Q: The target is the bacterial transcription antitermination protein NusG: MARQINTGERNWYAIHTYAGYEDNVARNLKQRIQSLAKEDKIFNVIVPKEKKIKIRGGKRETIEEKIYPGYVLVEMIVTDDSWYVVRNTPSVTGFIGAGTIPTPLSKEEVDSLMKRMGWSV

The starting antibody Fv, with each chain numbered sequentially, is: VH: EVQLVESGGGLVKPGGSLKLSCAASGFTVSSYSMSWVRQTPEKRLEWVAMIYHNGSEKYYPDSVKGRFTISRDNAKNTLYLQMSSLRSEDTAMYYCARRDFAGAFEYWGQGTLVTVSS VL: DIQMTQSPASQSASLGESVTITCLASQTIYTALAWYQQKPGKSPQLLIYAASKLGDGVPSRFSGSGSGTKFSFKISSLQAEDFVSYYCQQYFNTLTTFGGGTKLEIK

The predicted pose of the binder on its target:
Amino acid sequence: MARQINTGERNWYAIHTYAGYEDNVARNLKQRIQSLAKEDKIFNVIVPKEKKIKIRGGKRETIEEKIYPGYVLVEMIVTDDSWYVVRNTPSVTGFIGAGTIPTPLSKEEVDSLMKRMGWSV
Amino acid sequence: EVQLVESGGGLVKPGGSLKLSCAASGFTVSSYSMSWVRQTPEKRLEWVAMIYHNGSEKYYPDSVKGRFTISRDNAKNTLYLQMSSLRSEDTAMYYCARRDFAGAFEYWGQGTLVTVSS
Amino acid sequence: DIQMTQSPASQSASLGESVTITCLASQTIYTALAWYQQKPGKSPQLLIYAASKLGDGVPSRFSGSGSGTKFSFKISSLQAEDFVSYYCQQYFNTLTTFGGGTKLEIK
């Protein structure tokens, strides 16, 4: 039976970063995936953002806000090697999860975040 | 329209047992990590149990470990807290709460009162 | 355990004033902090998550700031419905803990 914590499965995970470094982490991790040839284990890196319209002084502005500051989403199969690549990316402070084991997001959690970003799932 | 409705609270003597229920609607309980949080008469909030969305990982603080068991019934979309060996310090309003992926509690029920008294 | 020290325990203020509530964590929790409002006889409601991000539908007079160990929650231009209780929560680890609460009372 497939469980979300099965390290052989492709799941979405959340990683912690220093606040304000989310986009830097995403760029650096994408570069590290390529340079360390881990595209077969680490598939997507997303900083979850949503568009909002604000009115300031009678002017309409479209801004893009992080849905969850301090977090980056990573779609991956967790192995010792893939974990190491992600965890050792500069400004990553860890995976969300119990103890040392990364905890995957459920499909419904992922779908909810993707919907807020305006993405098709 | 996420809703959580707790029930099963009441008066119980020290050493007794009680099972709390939390009926969930507007979402599938097995899709989210769920928690029980209690509020003491002194208005202090304490987390007392969490069940991870996979259903097998459960966590408790030391104050209730071994005495409380969180569980769920996916067919009934219902969360439970089995409490045993109850003590006077377990007297509290017990809330069930839906946890976001990072650990904040987005949705809370209205609570059910548990009083442990001689 | 990560201890959360919330201050003050109570605060008096007038309509239209601003107040600031603080929480101190016993170790760094980065930005894994939430603020809750609790009206008498009701359950807590999430106002702020990730230290500074407002929940959906939360009025802009509420704000949060901080990272690491020191966090602030501010209410600008107090309205009558704001004179209730407030709690912080650290959710950095599974053993999540709350501050002791602040009761906000009208002068």
């Amino acid at each position: 039976m497939a469980r979300q914590i099965n390290t052989g499965e492709r799941n979405w995970y959340a990683i912690h970063t220093y606040a304000g470094y989310e986009d830097n982490v995403a760029r650096n991790l994408k570069q590290r995936i390529q340079s360390l040839a881990k595209e077969d284990k680490i598939f997507n890196v997303i900083v979850p953002k949503e568009k909002k319209i604000k009115i300031r002084g009678g002017k309409r502005e479209t801004i893009e806000e992080k849905i969850y500051p301090g977090y980056v989403l990573v779609e991956m199969i967790v192995t010792d090697d893939s974990w190491y690549v992600v965890r050792n990316t500069p400004s990553v402070t860890g995976f969300i999860g119990a103890g040392t084991i990364p905890t995957p997001l459920s499909k419904e959690e992922v779908d909810s975040l993707m919907k807020r970003m305006g993405w098709s799932v | 329209e996420v809703q959580l409705v707790e029930s099963g609270g009441g008066l119980v003597k020290p050493g007794g047992s009680l099972k709390l229920s939390c009926a969930a609607s507007g979402f599938t309980v097995s899709s989210y990590s769920m928690s029980w949080v209690r509020q003491t008469p002194e208005k202090r909030l304490e987390w007392v149990a969490m069940i991870y969305h996979n259903g097998s990982e459960k966590y408790y603080p030391d104050s209730v470990k071994g005495r409380f068991t969180i569980s769920r019934d996916n067919a009934k979309n219902t969360l439970y807290l089995q409490m045993s060996s109850l003590r006077s310090e377990d007297t509290a309003m017990y809330y069930c709460a839906r946890r976001d992926f990072a650990g904040a509690f987005e949705y809370w029920g209205q609570g059910t009162l548990v009083t442990v008294s001689s | 355990d990560i201890q959360m020290t919330q201050s003050p325990a109570s605060q008096s203020a007038s309509l239209g004033e601003s107040v600031t509530i603080t929480c101190l964590a016993s170790q760094t929790i980065y930005t894994a902090l939430a603020w809750y409002q609790q009206k008498p006889g009701k359950s807590p409601q999430l106002l702020i998550y990730a230290a500074s991000k407002l929940g959906d539908g939360v009025p802009s007079r509420f704000s949060g700031s901080g990272s690491g160990t020191k966090f602030s929650f501010k209410i600008s231009s107090l309205q009558a419905e704001d004179f209730v209780s407030y709690y912080c929560q650290q959710y950095f680890n599974t053993l999540t803990t709350f501050g002791g609460g602040t009761k906000l009372e009208i002068k």

A: All structures and binding effects described here are computed predictions, not measurements.

Q: What happens with p.Tyr52Lys and p.His53Tyr in the heavy chain (HC)?

A: Predicted affinity decreases sharply, and the complex cannot be modelled reliably. Originally, both CDR-H2 residues hydrogen-bond to the backbone of target Pro104, with Tyr52 resting against target Thr103 and His53 against target Ser106. Either replacement could disturb that fit.

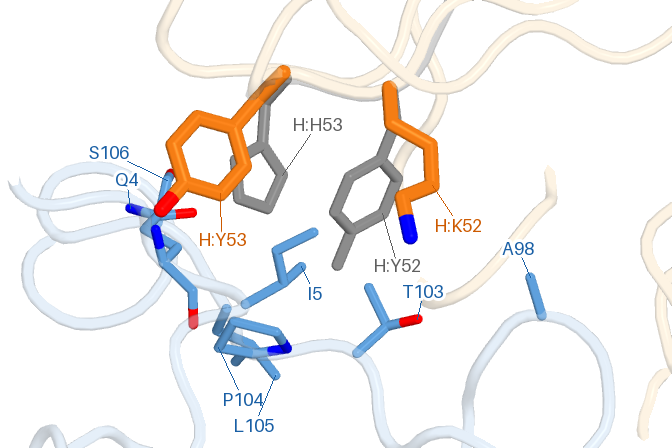
HC p.Tyr52Lys and p.His53Tyr are overlaid on the earlier pose near target Thr103, Pro104 and Ser106, with old side chains gray, new ones orange and target residues blue. Throughout, dashed lines are the polar contacts of just the one model drawn; the description keeps to bonds found in a majority of the models.

Q: What about p.Lys53Tyr with p.Tyr91Glu in the light chain (LC)?

A: This design is predicted to bind far more weakly, with no dependable placement. LC Lys53 in CDR-L2 had formed a salt bridge with target Glu65 and a hydrogen bond to the backbone of target Lys66, while LC Tyr91 in CDR-L3 hydrogen-bonded to target Tyr68. Tyrosine cannot supply the lysine's charge, but the two effects cannot be separated.

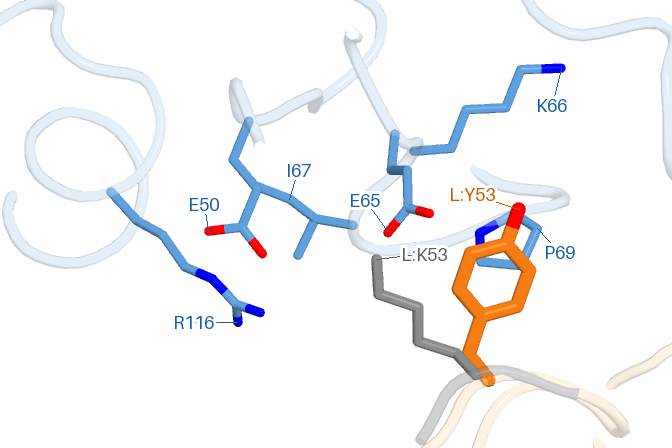
LC p.Lys53Tyr is shown with target Glu65, Lys66, Ile67 and Pro69.

Q: And LC p.Tyr30Leu?

A: It is predicted to weaken binding greatly. The CDR-L1 tyrosine lies against target Tyr18 and Thr93, whereas leucine yields no trustworthy model. A broad aromatic ring may cover this surface better than a short, branched chain.

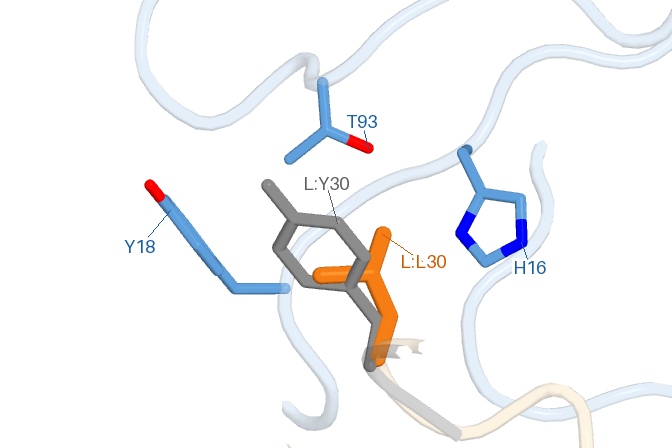
LC p.Tyr30Leu is overlaid on the earlier pose beside target His16, Tyr18 and Thr93.

Q: How does HC p.Tyr52Lys fare alone?

A: Predicted binding is again far worse, and the docking is uncertain. This replacement is thus damaging without p.His53Tyr, whose own effect remains unknown. A flexible, charged lysine probably cannot reproduce the ring's fit against target Thr103.

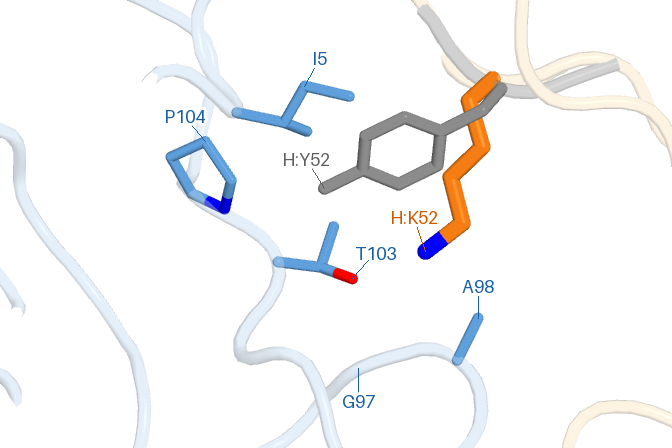
HC p.Tyr52Lys is overlaid on the earlier pose near target Ala98, Thr103 and Pro104.

Q: What do LC p.Tyr49Phe and p.Ala50Leu do together?

A: They are predicted to weaken binding severely, leaving no credible arrangement. Framework Tyr49 had hydrogen-bonded to the backbone of target Ile67, and Ala50 in CDR-L2 sat against target Tyr68 and Pro69. Phenylalanine lacks the hydroxyl and leucine may crowd the loop; either could be responsible.

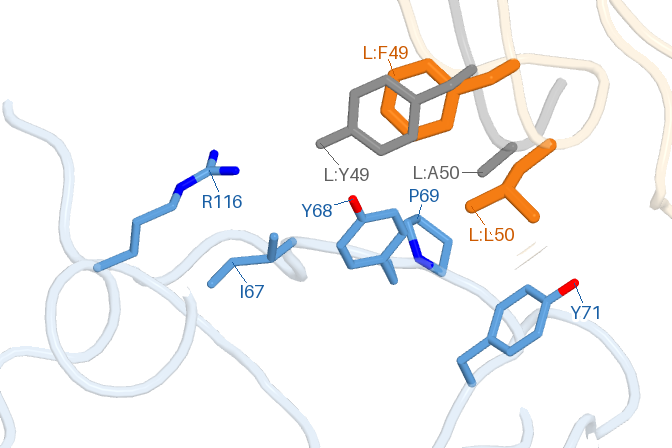
LC p.Tyr49Phe and p.Ala50Leu appear with target Ile67, Tyr68 and Pro69.

Q: What follows from LC p.Asp56Gln?

A: Predicted affinity is essentially unchanged, so the starting design remains the best design so far. Both residues at this CDR-L2 position only graze target Arg116. The hydrogen bond from LC Tyr91 to target Tyr68 disappears, apparently at little cost.

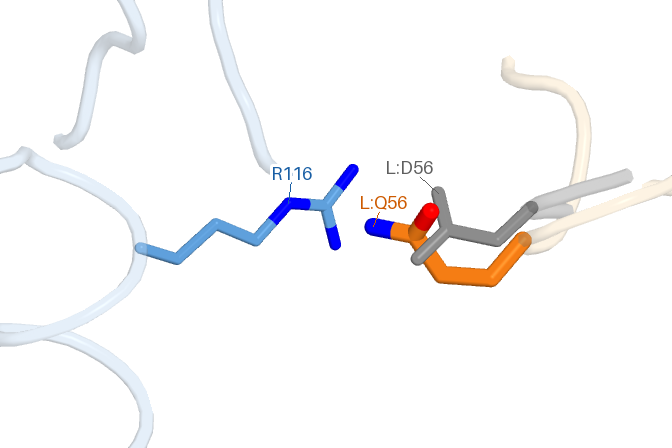
LC p.Asp56Gln is shown beside target Arg116.

Q: And HC p.Ala102Ile, in CDR-H3?

A: The design is predicted to bind more tightly and becomes the best design so far. Like alanine, isoleucine contacts target Tyr68 and Tyr71, and its larger nonpolar surface probably fits their rings more fully. Elsewhere, HC Thr28 gains a hydrogen bond to target Glu108, and HC Phe101 trades contact with target Leu113 for Leu73. HC Asp100 loses its hydrogen bond to target Tyr68, and LC Ala50 its contact there.

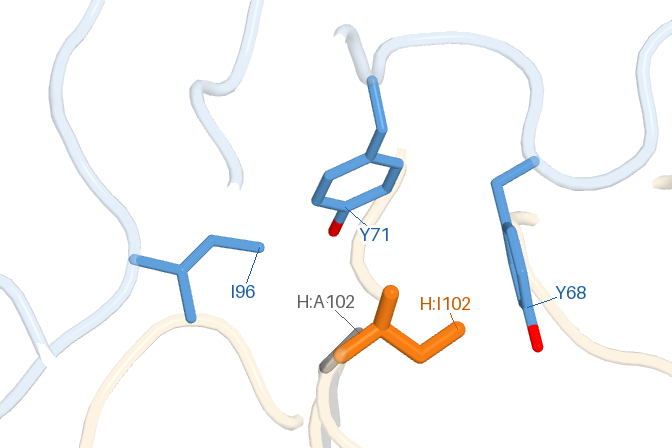
HC p.Ala102Ile appears with target Tyr68, Tyr71 and Ile96.

Q: With that isoleucine kept, what about HC p.Thr28Arg and p.Phe101Tyr?

A: Predicted affinity decreases steeply. In CDR-H1, Thr28 had hydrogen-bonded to target Glu108, but arginine finds no lasting partner. Phe101 had nestled among target Ala14, Tyr68, Leu73 and Leu105; of these, tyrosine keeps only Tyr68, adding a backbone hydrogen bond to it. The antibody shifts, gaining a salt bridge from HC Arg99 to target Glu109 but losing the hydrogen bonds from HC His53 and LC Tyr49 to the target backbone. A hydroxyl may suit that greasy pocket poorly, though neither replacement is isolated.

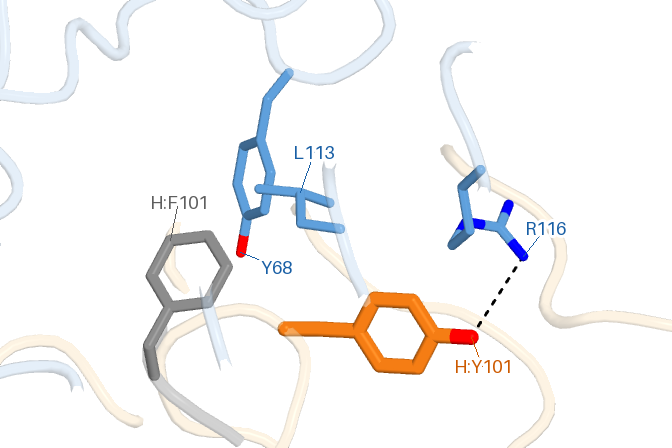
HC p.Phe101Tyr is shown near target Tyr68, Leu113 and Arg116, with the old binder overlaid on the new pose.

Q: What does LC p.Tyr30Leu do now that HC Ile102 is present?

A: It is predicted to bind worse than the best design so far, though the drop is milder than before. Leucine reaches the same target residues as tyrosine, now His16, Tyr18 and Thr93. The partners alone do not explain the loss, but both results suggest a preference for the ring.

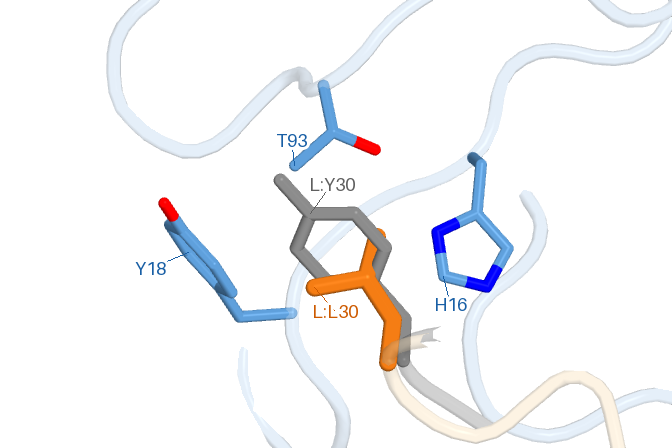
LC p.Tyr30Leu appears with target His16, Tyr18 and Thr93.

Q: How about LC p.Tyr91His with p.Phe92Leu?

A: Predicted affinity increases, making this the best design so far. Histidine, like the tyrosine it replaces, merely brushes target Tyr71, and neither residue at position 92 engages the target consistently. The contacts do not account for the gain, and neither CDR-L3 replacement can be credited alone.

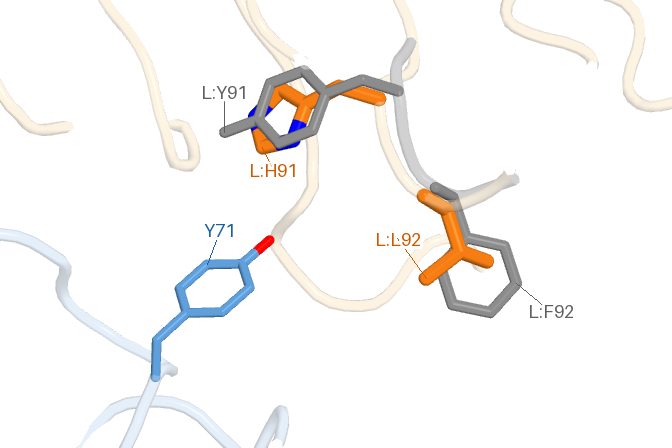
LC p.Tyr91His and p.Phe92Leu are shown with target Tyr71.

Q: Carrying those forward, what does HC p.Ile102Thr do?

A: The design is predicted to bind more weakly. Threonine still meets target Tyr68 and Tyr71, and HC Phe101 gains contact with Tyr71. Being smaller and more polar than isoleucine, threonine probably covers the rings less well.

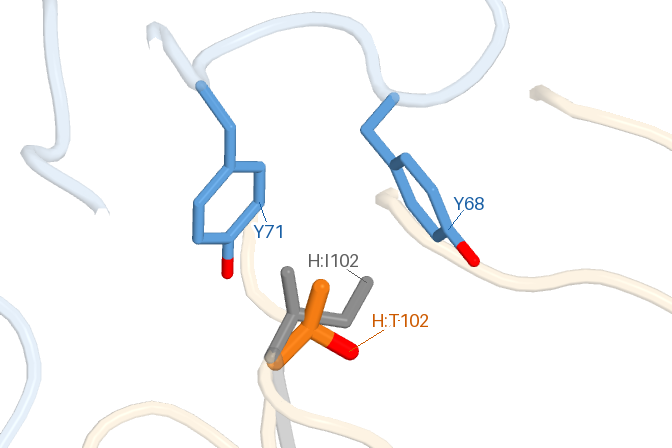
HC p.Ile102Thr appears beside target Tyr68 and Tyr71.

Q: And HC p.Ile102Lys?

A: Predicted binding is much worse, with no convincing model of the complex. Lysine would put a charge where isoleucine lies against target Tyr68 and Tyr71. Taken with alanine and threonine, this suggests the site prefers nonpolar bulk.

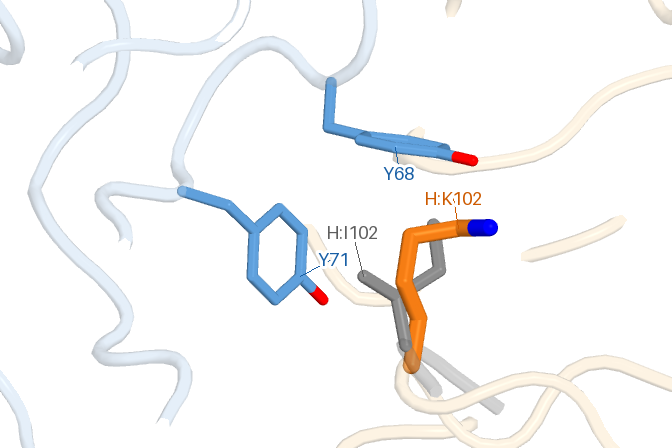
HC p.Ile102Lys is shown with target Tyr68 and Tyr71.

Q: What comes of HC p.Glu57Ile with LC p.Asp56Phe?

A: Predicted affinity stays about the same, and the pair is not kept. HC Glu57 in CDR-H2 had only skimmed target Ala98, while LC Asp56 forms a salt bridge with target Arg116 in the best design so far. Neither new residue holds a contact, so that bridge may contribute little, unless the replacements offset each other.

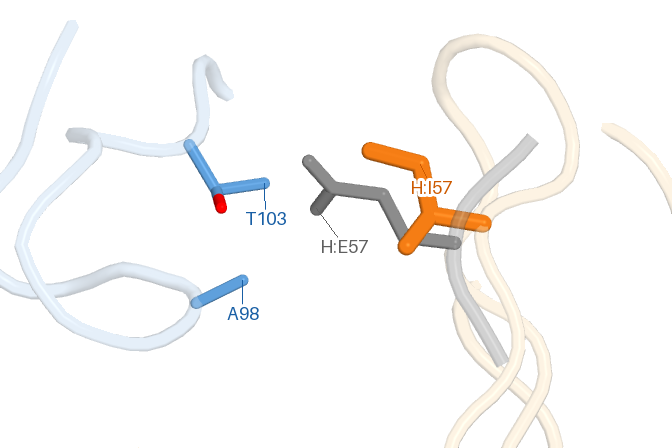
HC p.Glu57Ile appears near target Ala98 and Thr103.

Q: What about LC p.His91Trp?

A: It is predicted to weaken binding. Tryptophan forms a hydrogen bond to target Tyr71, which histidine hardly reaches, so the contacts do not explain the decline. Its larger ring system may be awkward to accommodate.

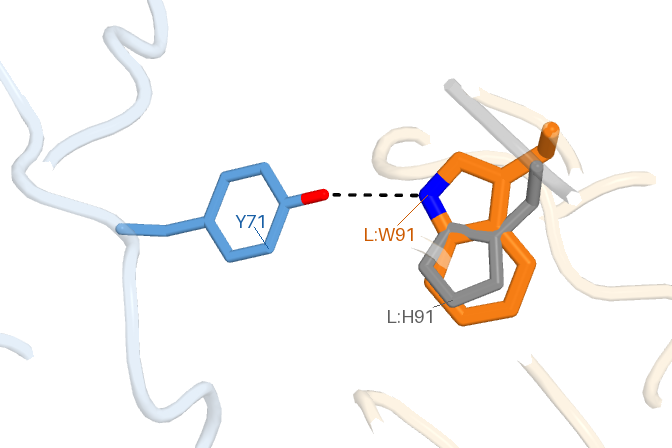
LC p.His91Trp is shown beside target Tyr71.

Q: Which design is best overall?

A: The one combining HC p.Ala102Ile with LC p.Tyr91His and p.Phe92Leu, which is predicted to bind far better than the start, with a confidently modelled interface: VH: EVQLVESGGGLVKPGGSLKLSCAASGFTVSSYSMSWVRQTPEKRLEWVAMIYHNGSEKYYPDSVKGRFTISRDNAKNTLYLQMSSLRSEDTAMYYCARRDFIGAFEYWGQGTLVTVSS VL: DIQMTQSPASQSASLGESVTITCLASQTIYTALAWYQQKPGKSPQLLIYAASKLGDGVPSRFSGSGSGTKFSFKISSLQAEDFVSYYCQQHLNTLTTFGGGTKLEIK

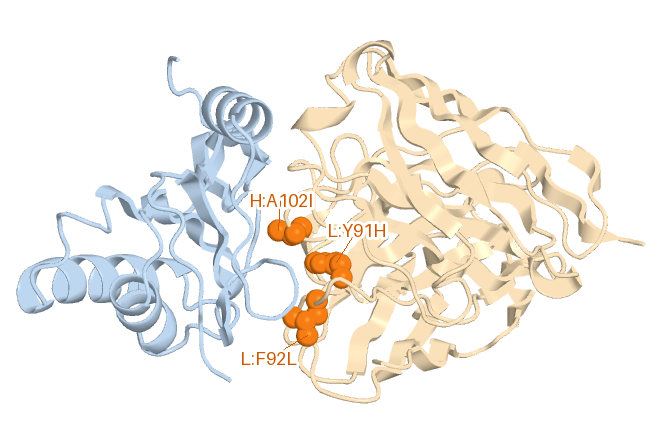
The final complex has the target in pale blue, the binder in pale orange and the side chains that differ from the start as orange spheres.

Q: What does this target want from a binder?

A: The predictions favor a nonpolar CDR-H3, with HC Phe101 among target Ala14, Tyr68, Leu73 and Leu105, and HC Ile102 against target Tyr68 and Tyr71. They also favor tyrosine at HC 52, by target Ala98 and Thr103, and at LC 30, by target His16, Tyr18 and Thr93. LC His91 and Leu92 are favored as a pair, for unclear reasons.

Polar contacts surround this core: HC Thr28 and Ser31 with target Glu108, HC His53 and LC Tyr49 with the target backbone, and LC Lys53 with target Glu65. These look worth preserving, though none of those residues is replaced alone. LC 56 and HC 57 appear tolerant.

The predictions argue against lysine at HC 52 or 102, a small or polar side chain at HC 102, leucine at LC 30 and tryptophan at LC 91, even though that tryptophan adds a hydrogen bond.